Designing a minibinder against an aminoglycoside acetyltransferase

Our starting design is a 74-residue minibinder that lays two strands along strands of its target, aminoglycoside N(6')-acetyltransferase type 1 from Clostridia, and rests two helices on the surface nearby. Every structure and every effect on binding here is computed, not measured.

The target: MKGEFESLLSGNDAAVFLYRKNGEAVGFAQCQLRHDYVEGTETNPVGYLEGIYVKPGERRKGIARSLLLACEGWARDRGCTEFASDCELTNMESQEFHRSVGFREANRIVAYVRKL

The starting binder: RRRRFRFFISRRLLRLLRNAPDAIVRRRRRRPRFGDDGGDDGLLLLTEFEIIQVAPSNEDFIELILDFLSTFNR

Backbone model:
């Protein structure tokens, strides 16, 4: 547990970016290097978009794309040539966002679990 | 229908937020205000923006996370 937590910190494998406009934070992106299996990729590690959000009044102004570009630059600086992401199947707007900025759908996943 | 935002936060990100230590990295990029000083420097220099890297414990980041979550649940 503690070793995994410290590994994330020591690897510098995660970043949070804020977009601030006139001193106000109006959006963020969180990205990570992923070193294990990532659906649809052929390299390791890959950059990975873990979350992105822009306040409602600030949308469609290129802010989310600018945040994504920062995440991609961060990953590229660390040697990545692939950048990946995922979202909930019911989140149609996230799916549209991903397509609009150039992601290609790689797979859809249904996960199962049972209690023993 | 309007362009409703429904971006995403992974469960991994949420877990990291709850356990992240404090670390702050700032990088500023500003538009120059230089070069439009015809009479005054007033209203024509309206927008400064920056993209900065911050620690996951940053309060602005957490506030934005909470704002997102309020729109996620119907």

The binder's first strand pairs with the target around I52, and its second runs along target V16 to R20. A script chooses the substitutions, always in the binder, and each variant is compared with the incumbent, the best design so far.

We begin with R3D/F5H/I52V. Binder R3 grazes target R60, binder F5 lies against target Y53 and R59, and binder I52 touches target R20. There is reason to expect binding to be neither stronger nor weaker, so the incumbent stays. The histidine meets target N91, the aspartate sits near like-charged target E93, and the valine keeps the backbone bond to target L18. The original side chains appear dispensable.

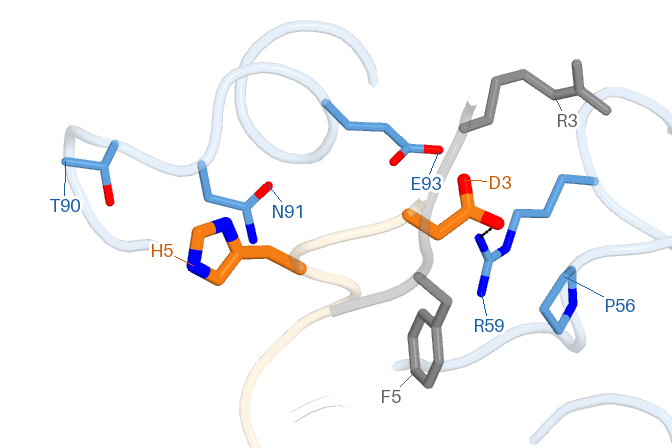
F5H and R3D near target R59, N91 and E93, with old side chains gray, new ones orange and the target blue. In every panel, a dashed line is a polar contact in that particular model; only those that persist from model to model count as bonds in the text.

In E48S/E50D/D67E, binder E48 starts out hydrogen-bonded to target N22, binder E50 salt-bridged to target R20, and binder D67 hydrogen-bonded to target Y53. The computed verdict is greatly reduced binding. No reliable pose emerges, though a shorter acid might struggle to reach that arginine.

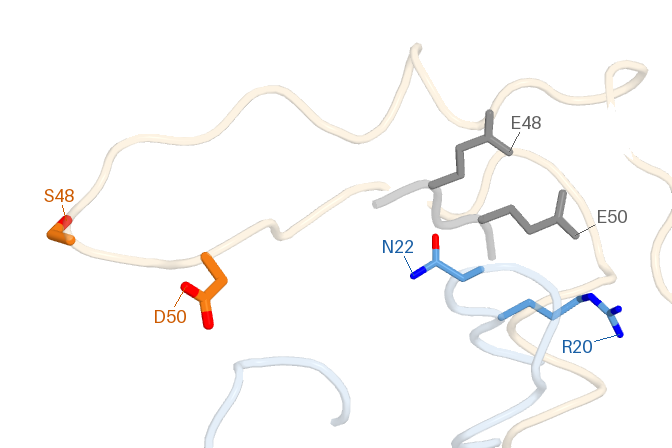
E50D and E48S with target R20 and N22.

Next is R12H/L13T/L64Q. Binder R12 is near target R34, L13 touches target E50, and L64 nestles among target A25 to F28, Y53 and K55. Swapped into the incumbent, these changes are predicted to impair binding. The placement is uncertain, but glutamine may be too polar for the leucine's niche.

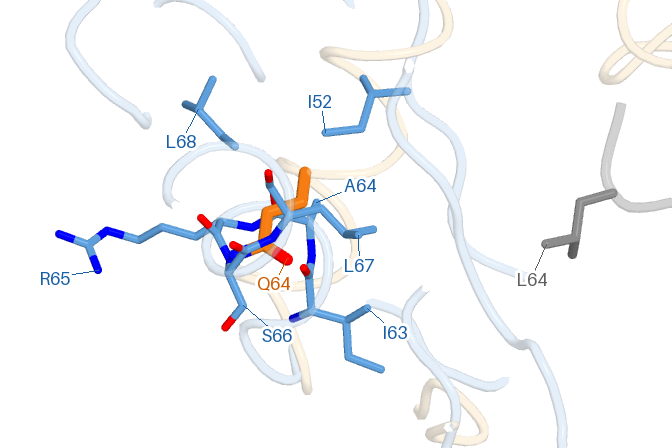
L64Q, drawn with target I52 and I63 to L68.

E50D/L64F/F68L alters the binder's bridge to target R20, that same leucine, and a ring resting on target Y53. The modelled effect on binding is strongly negative. With no trustworthy structure, crowding at position 64 and the shortened acid are both suspects.

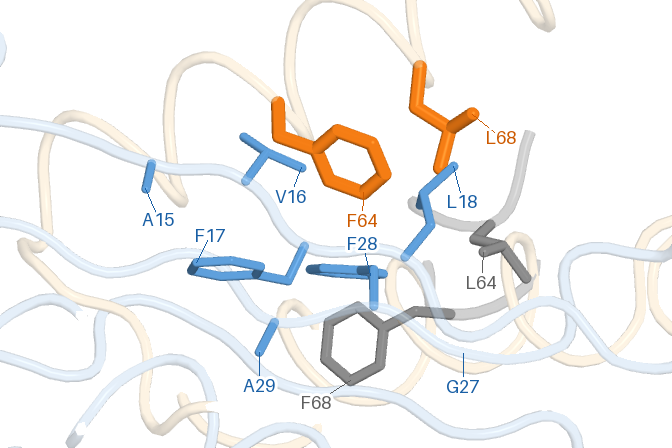
L64F and F68L beside target A15 to L18 and G27 to A29.

F5E/L13R/L64V replaces the binder's contact with target Y53 and R59, its leucine on target E50, and again L64. We have reason to expect weaker binding. The pose is unresolved; valine might underfill the niche, though two new charges confound that reading.

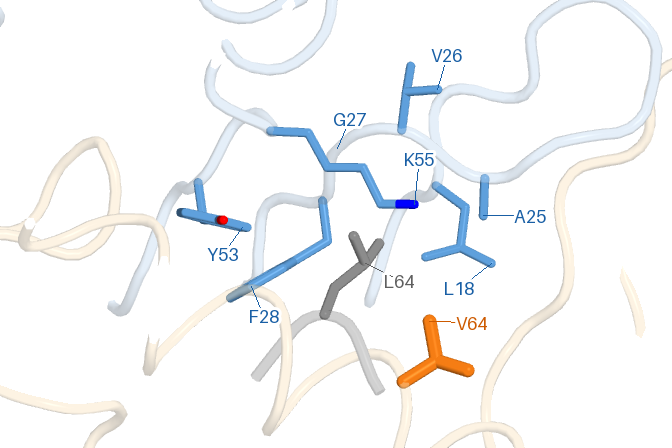
L64V among target A25 to F28, Y53 and K55.

F5L/E48Q/I51V revisits the binder residues touching target Y53 and N22, and trims I51, which sits against target F17, Y19, S66 and L67. The predicted verdict is essentially unchanged binding, and the incumbent stands. The leucine meets target N91, the valine loses target L67, and the glutamine keeps its bonds to target N22, suggesting that position 48 needs no charge.

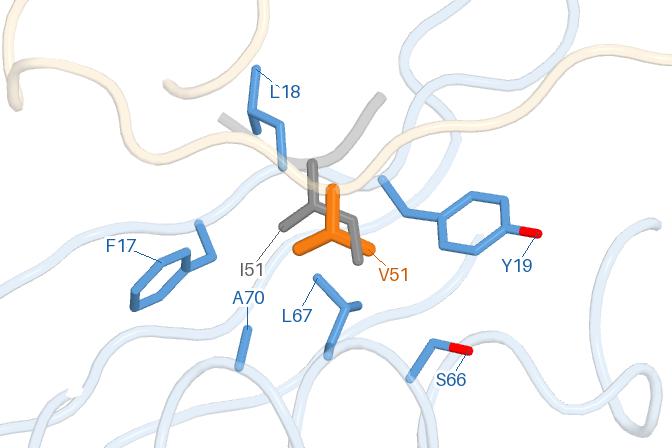
I51V against target F17, Y19, S66 and L67.

Now take L13K/D60E/D67Y. Binder L13 touches target E50, D60 pairs with target R20, and D67 bonds to target Y53. In the model, these substitutions impair binding. No dependable pose explains why, but a positive charge near the target's glutamate is apparently not enough.

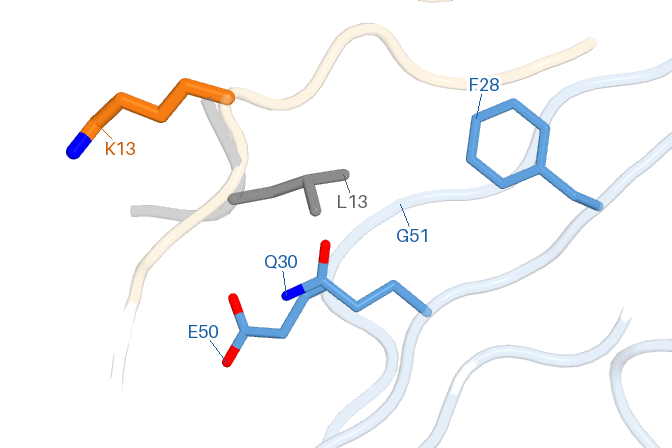
L13K near target F28, Q30, E50 and G51.

In F49L/I52D/F61H, the outgoing binder side chains lie on target Y19, on target R20, and on target V16 and F28, respectively. The predicted effect on binding is negative. The complex is poorly defined, and losing either phenylalanine could cost nonpolar contact.

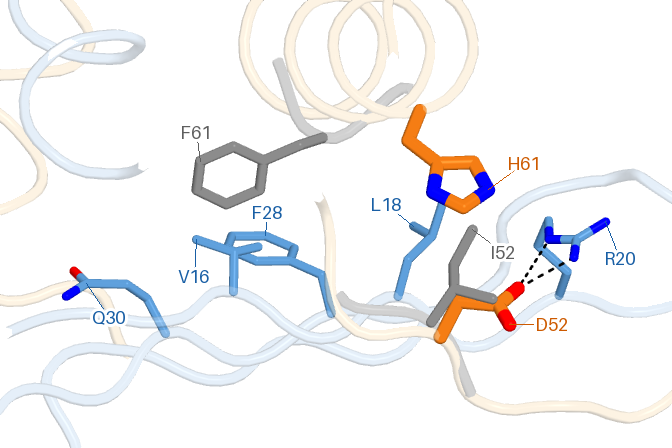
I52D and F61H with target V16, L18, R20 and F28.

R4Y/F5L/D60E changes a binder arginine brushing target R59 and E93, the ring on target Y53, and the aspartate paired with target R20. There is reason to expect that it weakens binding. No pose is convincing. Since F5L was tolerated earlier, suspicion falls on the other two substitutions.

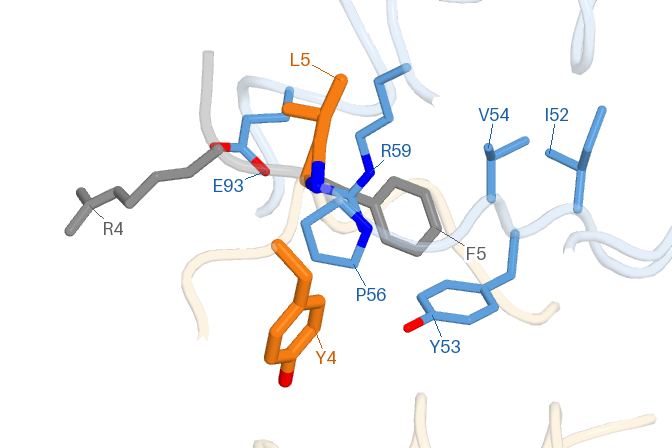
F5L and R4Y near target Y53, R59 and E93.

Then comes F8V/L13F/I52D. Binder F8 lies among target L49, I52, S94 and H98, L13 touches target E50, and binder I52 touches target R20. The computed verdict is improved binding, and this becomes the incumbent. The new phenylalanine spreads across target F28, Q30, E50 and G51, plausibly covering surface that leucine could not. The valine keeps the strand pairing and reaches target F97, while the aspartate keeps its backbone bond to target L18. I52D also appeared in a losing variant, so its company seems to matter.

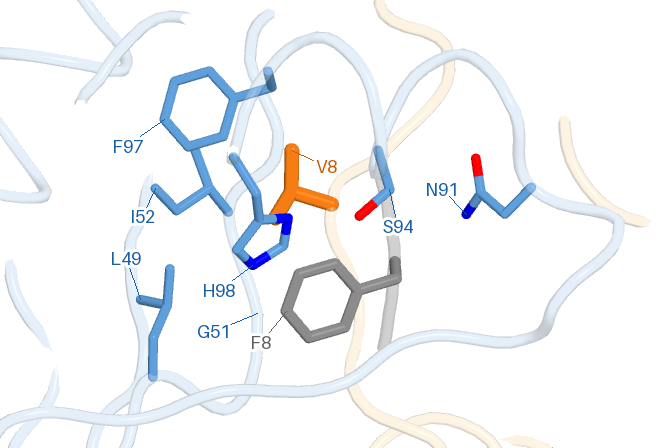
F8V among target L49, I52, S94, F97 and H98.

From there we try S10E/I24M/E48S. Binder S10 hydrogen-bonds to both backbone and side chain of target E50, I24 touches target F5, and E48 bonds to target N22. These changes are predicted to impair binding severely. No firm pose results, but replacing the serine with an acid beside another acid is a likely cost.

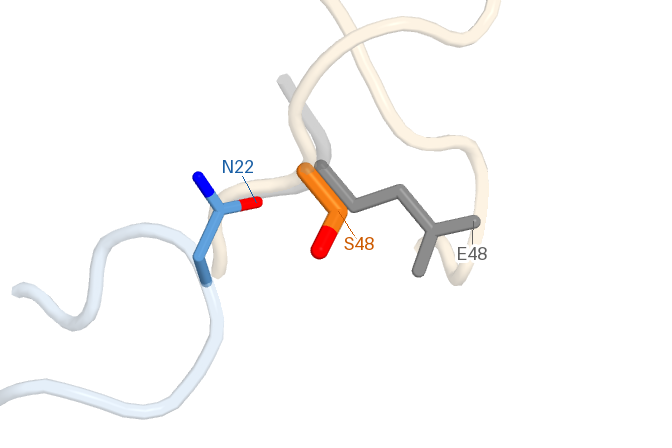
E48S beside target N22.

In F5G/E48D/F68V, binder F5 by now only skims target E93, E48 bonds to target N22, and F68 rests on target Y53. The modelled effect on binding is positive, and all three substitutions carry forward. The valine touches target F28 as well as Y53, and the aspartate keeps the backbone pairing, although binder D67 loses its hydrogen bond. The smaller residue may seat the helix better, but the contacts leave the gain largely unexplained.

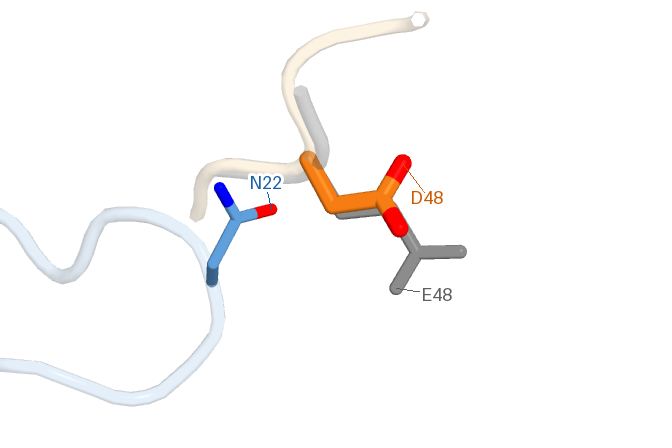
E48D beside target N22.

Consider R12E/L16I/I62L. Binder R12 bonds to target Q32 and bridges to target D36, L16 lies on target F5 and L8, and I62 barely reaches target F5. We have reason to expect much weaker binding. The pose is uncertain, but reversing the charge would plausibly turn attraction into repulsion.

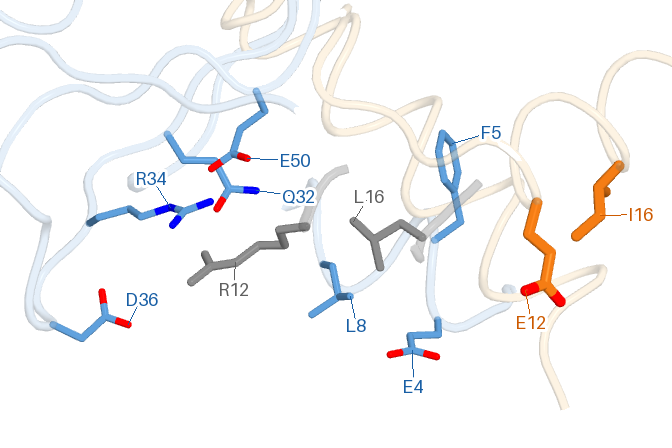
R12E and L16I with target F5, L8, Q32, R34 and D36.

R11W/E50W/N58L replaces a binder arginine touching target D86 and E88, a glutamate backbone-paired with target R20, and an asparagine skimming target L18 and R20. The predicted verdict is sharply reduced binding. Without a reliable structure, we can only infer that bulky rings suit these charged surroundings poorly.

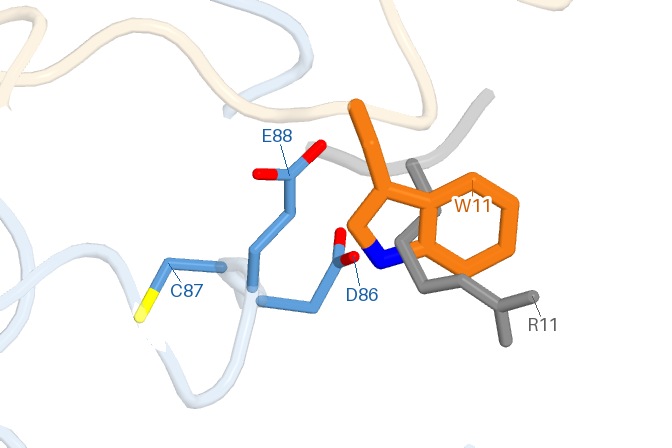
R11W by target D86, C87 and E88.

With I9F/L17Q/N58Q, binder I9 only brushes the target around G51 and C87, L17 rests on target F5, and N58 skims target L18 and R20. Swapped in, the set greatly impairs modelled binding. The ring contacts target G51 and I52, and Q17 still touches target F5. However, binder F13 loses target Q30, R18 loses target E88, and F61 trades target F5 for L18. Added bulk may be displacing the neighbours.

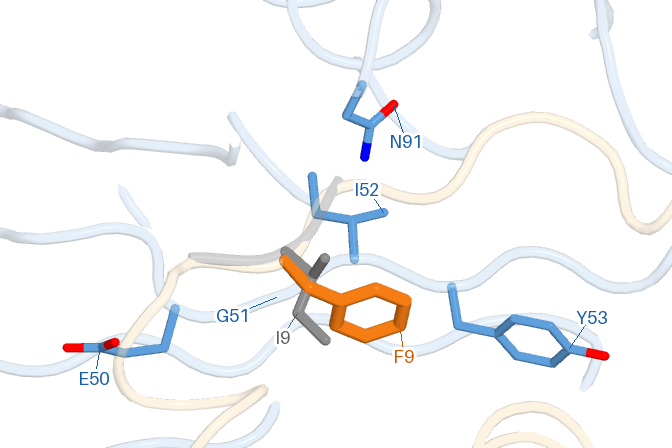
I9F near target E50, G51 and I52.

V8H/F61W/I65F enlarges three binder residues: V8 on target L49, I52 and F97, F61 on target F5, L9, V16 and F28, and I65 on target F5 and F28. The computed effect on binding is strongly negative. No pose is credible. Histidine may be too polar for its site, or the rings may crowd each other.

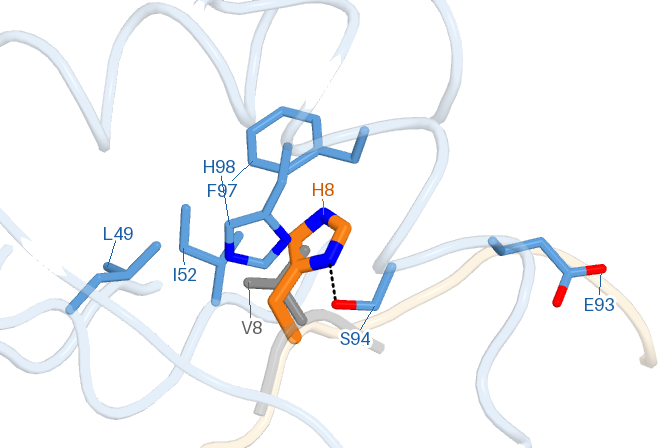
V8H among target L49, I52, F97 and H98.

F61L/L64E/D67E alters that same binder phenylalanine, the leucine over target A25 to F28, and the aspartate on target Y53. There is reason to expect far weaker binding. The placement is unresolved, though burying a charge at position 64 would probably be costly.

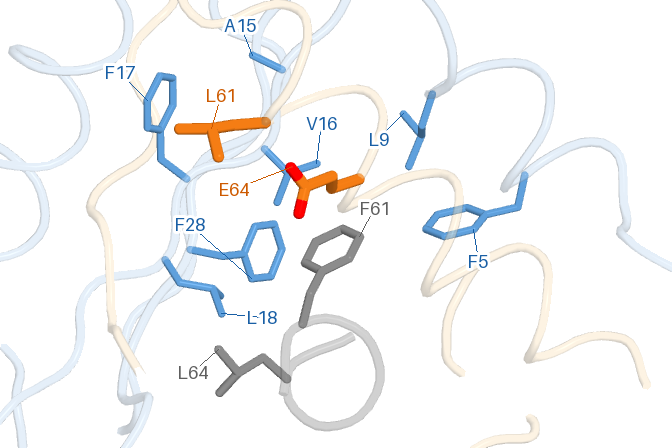
L64E and F61L, drawn with target F5, L9, V16 and F28.

In D48N/D52N/L64F, binder D48 pairs with target N22, D52 now forms a salt bridge with target R20, and L64 occupies its usual niche. The predicted verdict is greatly reduced binding, with no dependable pose. Neutralizing D52 would remove the bridge, and every variant replacing L64 has lost, although none changes it alone.

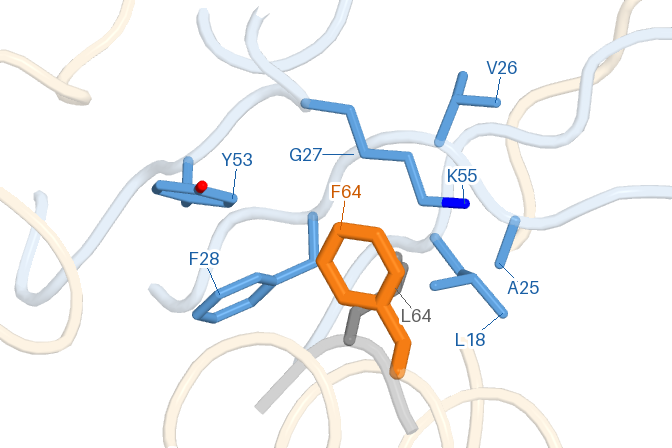
L64F among target A25 to F28, Y53 and K55.

Turn to R6L/I9G/Q53R. Binder R6 touches target E93, I9 grazes the target around G51, and Q53 lies on target A15 and F17. These changes are predicted to boost binding, and they carry forward. The leucine gains backbone pairing with target V54 and contacts target R59, E93 and F97. The arginine keeps the glutamine's contacts and bonds to the backbone of target A14, despite nearby target R78. Glycine may let the strand settle closer, which would fit the loss with I9F, but no substitution earns sole credit.

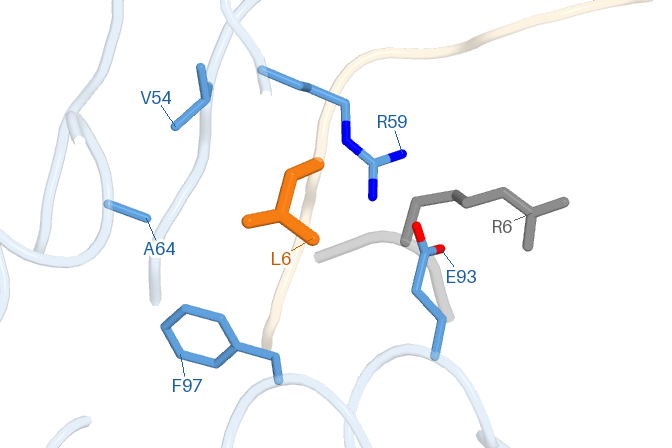
R6L with target V54, R59, E93 and F97.

That design is the overall best, with a confidently modelled interface and predicted binding far better than at the start: RRRRGLFVGSRRFLRLLRNAPDAIVRRRRRRPRFGDDGGDDGLLLLTDFEIDRVAPSNEDFIELILDVLSTFNR

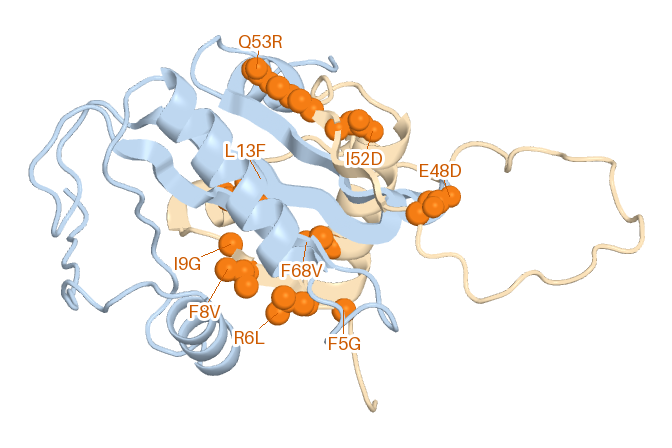
The final complex, with the target pale blue, the binder pale orange and changed side chains as orange spheres.

So what does this target want? The predictions favor backbone pairing on two fronts: binder positions 6, 8 and 10 with target V54, I52 and E50, and binder positions 48 to 54 with target N22 back to V16. In the first strand and its loop, they favor leucine at 6, valine at 8, little bulk at 9 and serine at 10. They favor phenylalanine at binder positions 13 and 61 and leucine at 64, all around target F28, with aliphatic residues at 51, 65 and 68. Charges fit best as arginines at binder positions 11 and 12, near target acids, and aspartates at 52 and 60, facing target R20.

The predictions argue against polar residues at binder position 13, an acid at 10 or 12, and replacing binder E50, F61 or L64, while position 5 is forgiving. Because substitutions always came in groups, each of these preferences remains an inference.